Q: The target is proteasome assembly chaperone 4 from Thripinae.

Target sequence: MEIATIEYCEPKIFSHGFQLKACDQAFIIKTLKLEKGLFLWIGSTSQPVLEDLALSMGTPYGKDPLQTKLLGDVLNMTSMNLASRLSKKLDKPVYVSFNLDCDKMSLPVIEAGIVEELKKFPHLF

Starting minibinder: MKLNLDDLDDDNAALVLDWAARDAAEIVRAFRELDDEDGEEFKEALDELADMLDEAIDEYYRRRRH

Modelled complex:
């Protein structure tokens, strides 16, 4: 079975990649625009791992979003907090995989950079 | 490593597993279609994630049934 190139042409780019600098460190951010959500991977090119995954999404049960760490150390709240803020901003489920050991002061810079990229290319999010 | 579902109540766990059946497959497919130079290790990591999701879904329903 093969997927004909017809569908390949129209949505060939489901991903977007960009780089940010925070606290003298460069970060790679890769995004996947999903049919009903967004997936973000944040890490470095030297160690492209996926060992952390958080999800934030709305639920039919209340006003508060569901926030959970699906993979990784539950004591590290970074990916869950970022997923929650982006999910509220985009009004859709957001998955965040955060694979860096970075200073907590870098996190606002990383989030601001993601928001700026969202403003530049909103159709990629 | 395995999914952390123990912290969720039953209604929220069901939502996560419904997500897992749909969005995770889409994530894996999209990454496999990437023409990305550093994507090979990502594709392997995503295949492992898909396996962990399948295992977690099976374990969740098995425990609920006793």
């Amino acid at each position: 079975m093969e997927i004909a190139t017809i569908e390949y042409c129209e949505p060939k780019i489901f991903s977007h990649g960009f780089q940010l600098k925070a606290c003298d460190q460069a970060f790679i951010i890769k995004t996947l625009k999903l049919e009903k959500g967004l997936f973000l991977w944040i890490g470095s090119t030297s160690q492209p791992v996926l060992e952390d995954l958080a999800l934030s999404m709305g639920t039919p049960y209340g006003k508060d979003p569901l926030q959970t760490k699906l993979l990784g150390d539950v004591l590290n709240m970074t990916s869950m907090n970022l997923a929650s803020r982006l999910s509220k901003k985009l009004d859709k489920p957001v998955y965040v995989s955060f694979n860096l050991d970075c200073d907590k002061m870098s996190l606002p810079v990383i989030e601001a950079g993601i928001v700026e990229e969202l403003k530049k290319f909103p159709h990629l999010f | 490593m395995k999914l952390n579902l123990d912290d969720l109540d039953d209604d929220n766990a069901a939502l996560v597993l419904d997500w897992a059946a749909r969005d995770a497959a889409e994530i894996v497919r999209a990454f496999r279609e990437l023409d990305d130079e550093d994507g090979e290790e990502f594709k392997e990591a995503l295949d492992e994630l898909a396996d962990m999701l399948d295992e977690a879904i099976d374990e969740y329903y098995r425990r609920r049934r006793h």

A: All structures and binding outcomes here are computed, not measured.

Q: What would you expect the binder mutations Leu8 to Asn and Asp11 to Ala to do to binding?

A: Probably weaken it, so the starting design remains the baseline. Loop residue Leu8 grazes the target's Leu66 and Thr68, and Asp11, in the first helix, rests against its Tyr61. The candidate has no reliable pose, and the two mutations cannot be judged separately.

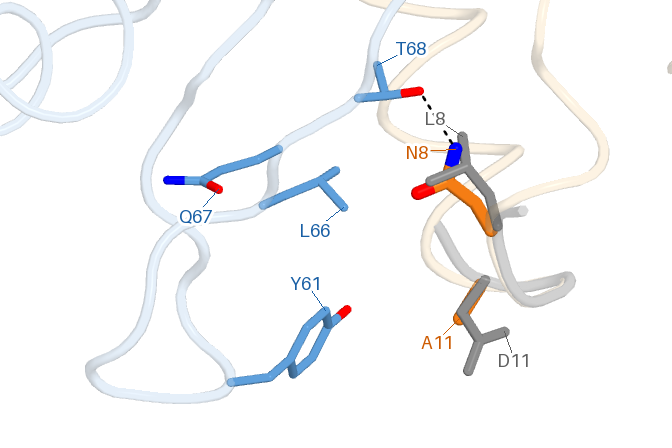
Leu8 to Asn and Asp11 to Ala near Tyr61, Leu66 and Thr68, with old side chains gray, new ones orange and target residues blue. Here and below, any dashes link polar atoms that lie close in one sampled model; a bond that most other predictions lack is treated as absent in the text.

Q: Should I worry about Asn4 to Tyr, Asn12 to Phe and Glu26 to Arg?

A: Yes, binding is predicted to worsen. In the baseline, loop residue Asn4 hydrogen-bonds to the target backbone at Lys69, Leu70 and Gly72. Along the first helix, Asn12 meets the target's Leu66 and Glu26 bonds to its Glu35 backbone. Larger side chains may disturb these contacts, but the candidate's pose is too uncertain to tell.

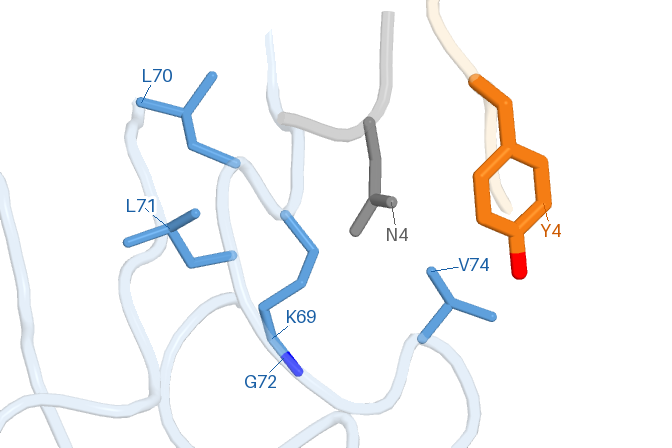
Asn4 to Tyr near the target's Lys69, Leu70 and Gly72, with the candidate laid onto the earlier pose.

Q: Trp19 to Leu with Ala20 to Val: keep or toss?

A: Keep; predicted binding improves, and this becomes the baseline. Both sit in the first helix. Trp19 only brushes the target's Tyr95, whereas Leu19 nestles against its Leu55, Met57 and Pro93. Val20 adds light contact with the target's Leu70 and Tyr95. A better fit to this hydrophobic surface plausibly outweighs the hydrogen bonds lost at the binder's Asn4 and Glu26.

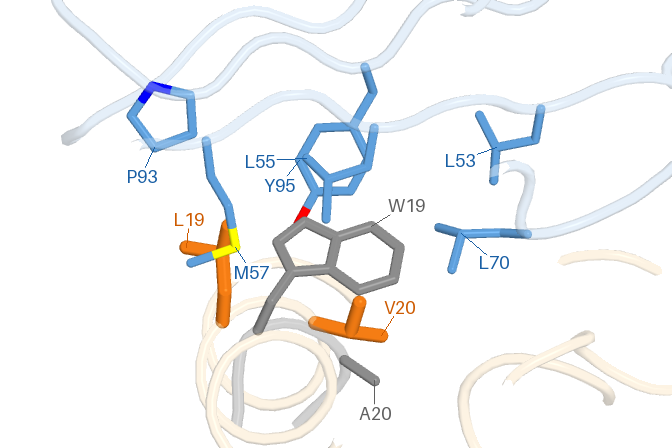
Trp19 to Leu and Ala20 to Val beside the target's Leu55, Met57, Pro93 and Tyr95.

Q: After Asn12 to Glu, Asp36 to Glu, Ala45 to Ile and Leu53 to Met, does binding go down?

A: No, it is predicted to go up, and all four enter the baseline. In the second helix, Ala45 touches the target's Val49 and Leu50; the larger Ile45 also reaches its Trp41 and Pro48. That added nonpolar contact is a likely contributor, though it is not isolated. Glu12 still meets the target's Leu66, and binder positions 36 and 53 make no lasting contact.

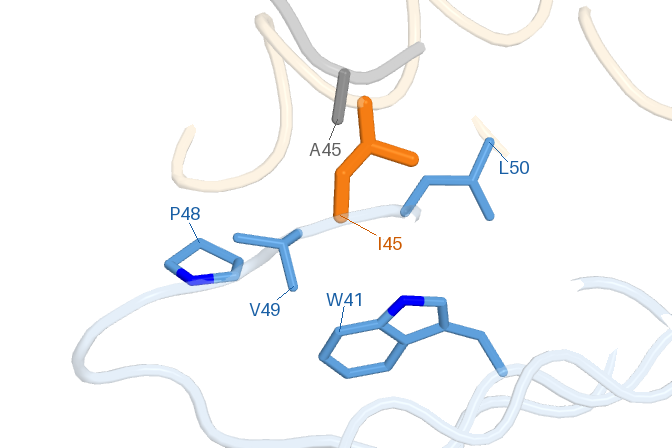
Ala45 to Ile among the target's Trp41, Pro48, Val49 and Leu50.

Q: Does Glu12 to Val strengthen, weaken or preserve binding, by your best estimate?

A: Weakens, by this estimate, so Glu12 stays. Valine keeps the contact with the target's Leu66 and adds Tyr61, but the binder's Asp7 and Leu8 lose the target's Thr68, and Val16 loses its Leu55. A beta-branched residue in this helix may unsettle its neighbours.

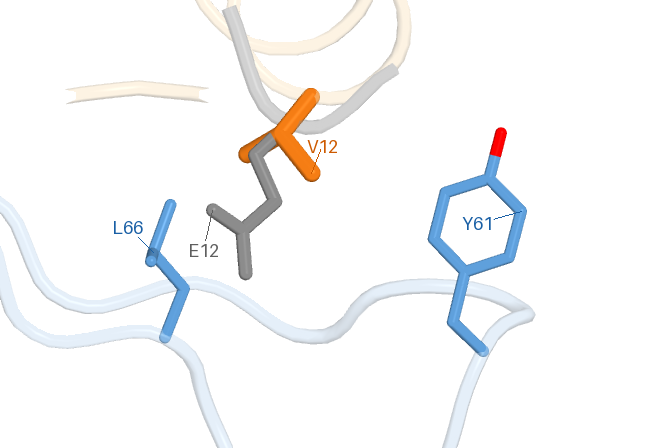
Glu12 to Val beside the target's Tyr61 and Leu66.

Q: Tag the candidate with Leu8 to Met, Val20 to Ala and Asp38 to Asn: better, worse or tie.

A: Far worse, as predicted, so it is dropped. In the baseline, Leu8 lies against the target's Thr68, Val20 against its Tyr95, and Asp38 forms a salt bridge with its Lys30. Alanine offers less surface and asparagine lacks the charge, but no dependable pose emerges to show what matters.

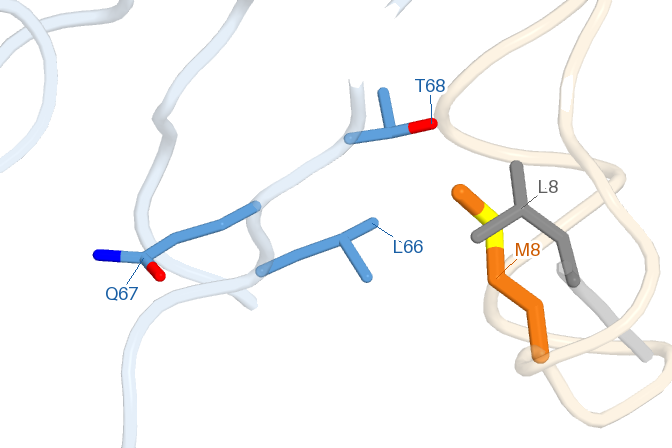
Leu8 to Met near the target's Leu66, Gln67 and Thr68.

Q: What would you expect from Met1 to Arg?

A: Much stronger predicted binding, making this the baseline. At the binder's N-terminus, Met1 leans on the target's Leu71, while Arg1 hydrogen-bonds to its Leu50 backbone. Arginine's long reach and hydrogen-bond donors suit a backbone carbonyl. Contacts also shift: the binder's Phe42 gains the target's Thr31 and Leu32, and Glu41 gains its Pro48, while Ile27 loses its partners. The new bond may therefore be only part of the benefit.

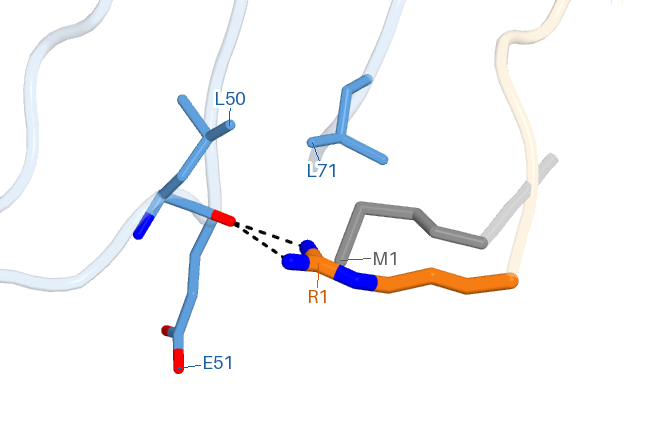
Met1 to Arg near the target's Leu50, Glu51 and Leu71.

Q: Should I worry about Leu5 to Pro, Asp7 to Glu and Glu41 to Tyr?

A: Yes, binding is predicted to worsen sharply, so the baseline stands. In the opening loop, Pro5 gives up a faint contact with the target's Leu70, and Glu7 lacks the hydrogen bond Asp7 makes to its Thr68. In the second helix, Tyr41 keeps the target's Pro48 and adds Thr45 and a bond to the Ser44 backbone. The loop losses may outweigh those gains.

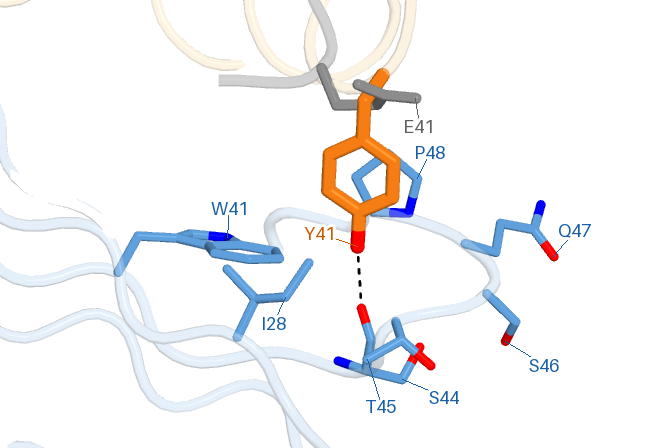
Glu41 to Tyr near the target's Ser44, Thr45 and Pro48.

Q: Leu8 to Met, Glu26 to Arg, Glu41 to Ser and Glu48 to Asp: keep or toss?

A: Toss; predicted binding is much worse. Arg26 removes a like-charge pairing with the target's Glu35, but also loses the bond to that residue's backbone and most of its contact with the target's Leu34. The shorter Ser41 hardly reaches the target's Pro48, and Asp48 loses its Leu50. Met8 still meets the target's Thr68. Several small losses probably add up.

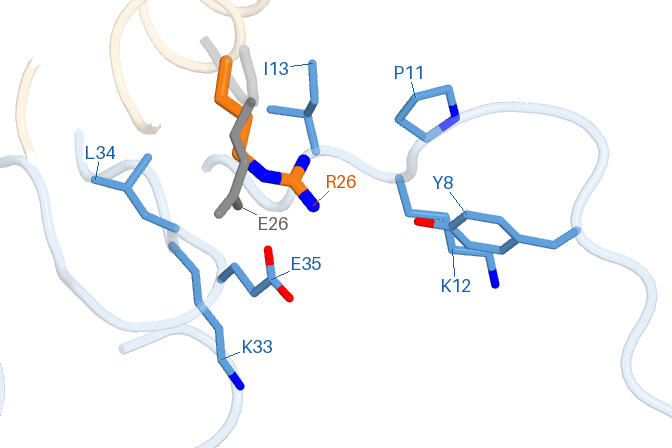
Glu26 to Arg near the target's Ile13, Leu34 and Glu35.

Q: After Glu41 to Asp alone, does binding go down?

A: Yes, steeply in the prediction, so Glu41 stays. Aspartate keeps the charge but is one carbon shorter, and only skims the target's Pro48. Next door, the binder's Phe42 loses the target's Thr31 and Leu32, and Arg22 loses its Lys36. Glutamate's length seems to help seat the second helix in this baseline.

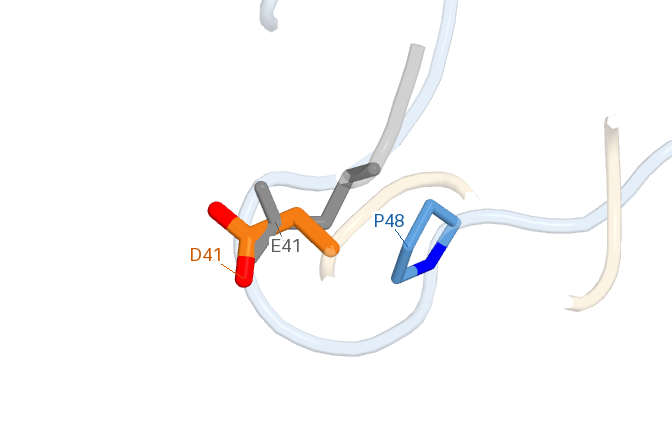
Glu41 to Asp beside the target's Pro48.

Q: What is your best estimate for Asp11 to Glu, Phe42 to Trp and Glu44 to Arg?

A: They strengthen binding, by this estimate, and join the baseline. Glu11 hydrogen-bonds to the target's Tyr61, and Arg44 to its Pro48 backbone, where neither predecessor holds a contact. Trp42 keeps phenylalanine's contacts with the target's Lys30, Thr31 and Phe39, trades Leu32 for Trp41, and bonds to Ser15, as its ring NH allows. Each adds a hydrogen bond, so none can take sole credit.

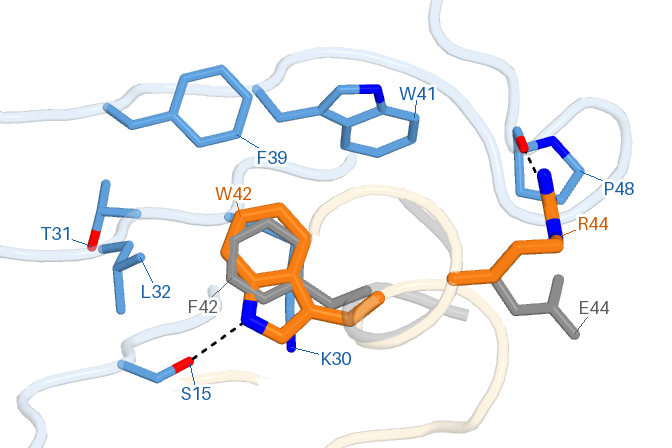
Phe42 to Trp and Glu44 to Arg near the target's Ser15, Lys30, Phe39, Trp41 and Pro48.

Q: Tag the candidate with Val20 to Phe, Gly39 to Asp and Glu41 to Asp: better, worse or tie.

A: A predicted tie, leaving the baseline unchanged. Val20 just grazes the target's Tyr95, while Phe20 presses against it and Leu70. In the connecting loop, Asp39 gains a salt bridge with the target's Lys30. Asp41 holds the target's Pro48 this time, so its effect may depend on its surroundings. The contacts do not explain why these additions bring no gain.

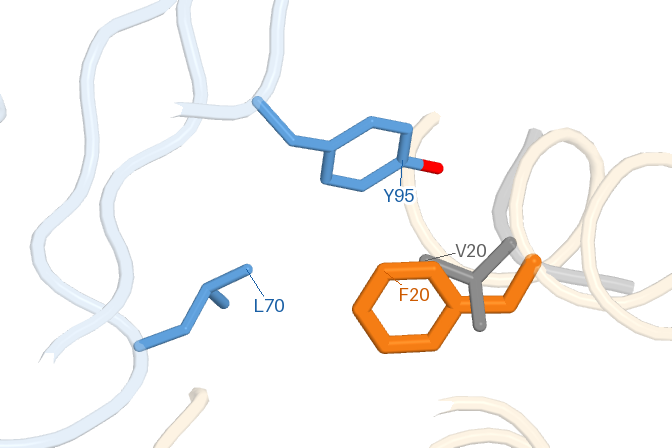
Val20 to Phe beside the target's Leu70 and Tyr95.

Q: What would you expect from Ala30 to Val, Leu34 to Phe, Ile45 to Trp and Met52 to Tyr?

A: Probably much weaker binding, so none is kept. Trp45 and Tyr52 reach more of the target, with Trp45 adding its Leu32 and Phe39. However, the binder's Trp42 loses the target's Phe39, Trp41 and the Ser15 bond. Val30 also loses the target's Leu32, and Phe34 loosens from its Ser15. All four are enlargements, which suggests crowding.

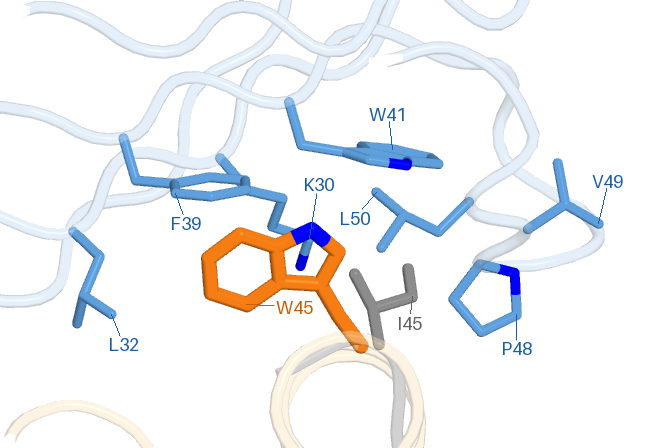
Ile45 to Trp among the target's Leu32, Phe39, Trp41 and Pro48.

Q: Should I worry about Val20 to Phe on its own?

A: Yes, binding is predicted to worsen greatly, so Val20 stays. The ring contacts the target's Leu53, Leu70 and Tyr95, far more than valine does, but the binder's Arg1 and Trp42 lose their hydrogen bonds. It may wedge the binder out of position. The earlier tie suggests that Asp39, Asp41 or both can offset this cost.

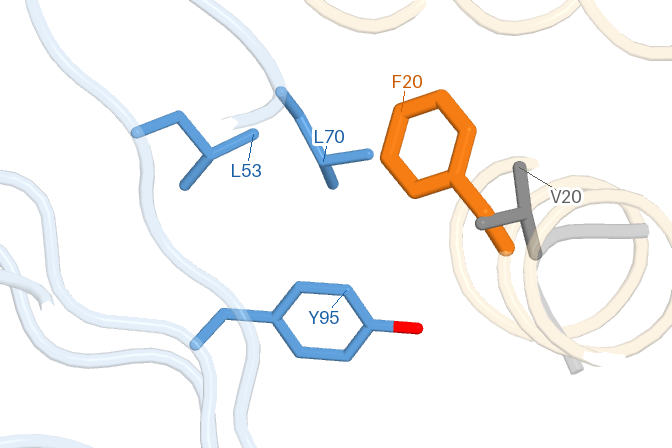
Val20 to Phe among the target's Leu53, Leu70 and Tyr95.

Q: Arg22 to Glu: keep or toss?

A: Either; predicted binding is about the same, and the baseline retains Arg22. Both side chains lie against the target's Lys36 from the first helix, and glutamate adds a salt bridge. Such a pair may earn little if water competes for both charges.

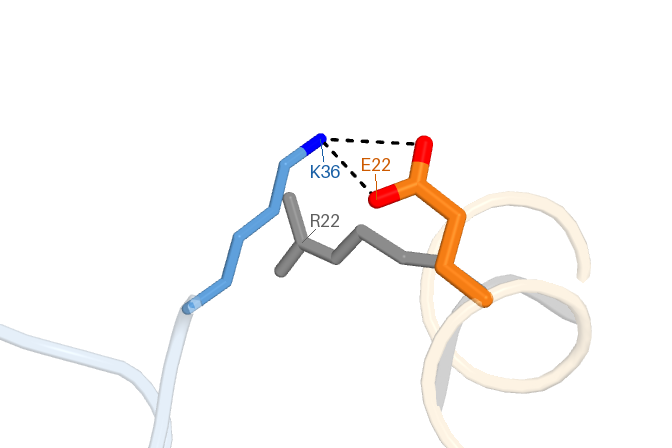
Arg22 to Glu beside the target's Lys36.

Q: After Asp7 to Asn, Leu19 to Ala, Val20 to Phe and the binder's Leu34 to Phe, does binding go down?

A: Yes, the predicted drop is large, and the baseline holds. Ala19 keeps only the target's Met57, losing Leu55 and Pro93. Asn7 loses the bond to the target's Thr68, and Phe34 leaves its Ser15. Phe20 again reaches the target's Leu53 while Arg1 and Trp42 lose their bonds. Since Phe20 is costly alone, the others' share is unclear.

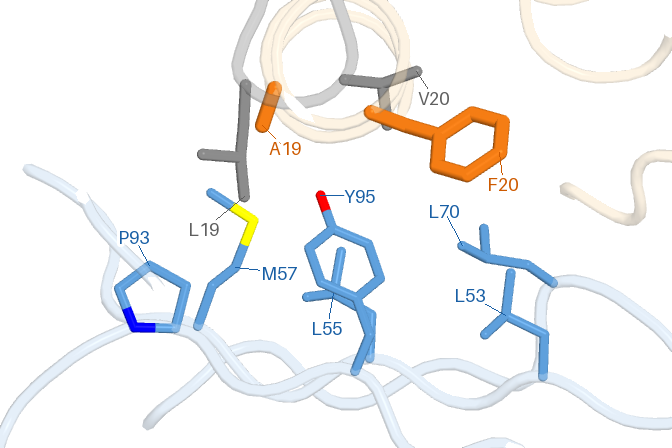
Leu19 to Ala and Val20 to Phe near the target's Leu55, Met57, Pro93 and Tyr95.

Q: Does Leu8 to Asn alone strengthen, weaken or preserve binding?

A: Weakens it greatly, by this estimate, so Leu8 stays. Leucine rests on the target's Thr68, whereas asparagine makes no stable contact, and the binder's neighbouring Asp7 loses its bond to Thr68 too. Leucine's nonpolar side chain probably helps hold this loop against the target.

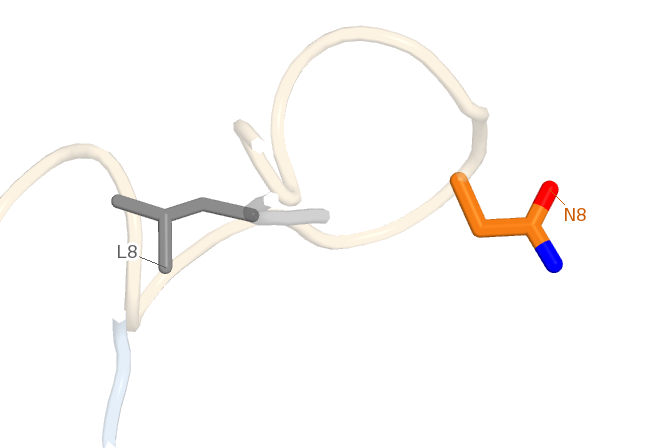
Leu8 to Asn, with the old binder laid onto the new pose and no target residue close enough to draw.

Q: Which design is best overall?

A: The baseline completed by Glu11, Trp42 and Arg44. It is predicted to bind far better than the start, with a confidently modelled interface.

Final sequence: RKLNLDDLDDEEAALVLDLVARDAAEIVRAFRELDEEDGEEWKRILDELADMMDEAIDEYYRRRRH

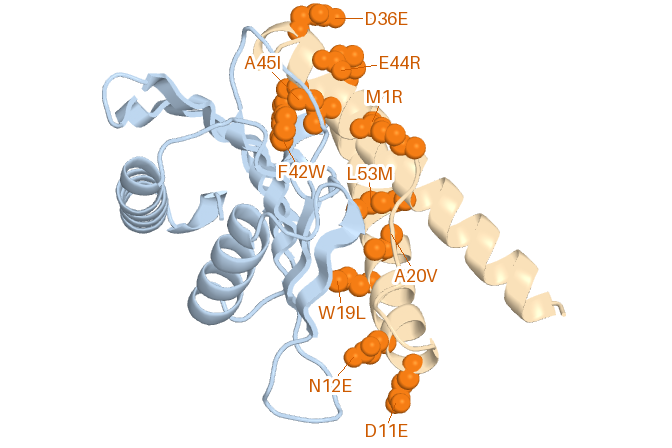
The final complex, with the target pale blue, the binder pale orange and side chains that differ from the start as orange spheres.

Q: What does this target want from a binder?

A: The predictions favor well-fitted hydrophobic side chains along both helices. In the first, Leu15, Val16 and Leu19 cover the target's stretch from Leu55 to Tyr61, with a modest valine at position 20. In the second, Trp42, Ile45, Leu46 and Leu49 gather around the target's Phe39 and Trp41, while Glu41 has the length to reach its Pro48.

They also favor polar anchors: Arg1 and Arg44 to the target backbone, Glu11 to its Tyr61, Asp23 to its Tyr95 and Glu26 to its Glu35 backbone. The opening loop does best with Asn4 along the target's Leu70, and Asp7 and Leu8 at its Thr68.

The clearest things to avoid, each predicted to hurt alone, are asparagine at binder position 8, valine at 12, phenylalanine at 20 and aspartate at 41, although the last two are tolerated together alongside Asp39. Added bulk or an extra salt bridge does not ensure a predicted gain, especially when existing anchors are lost.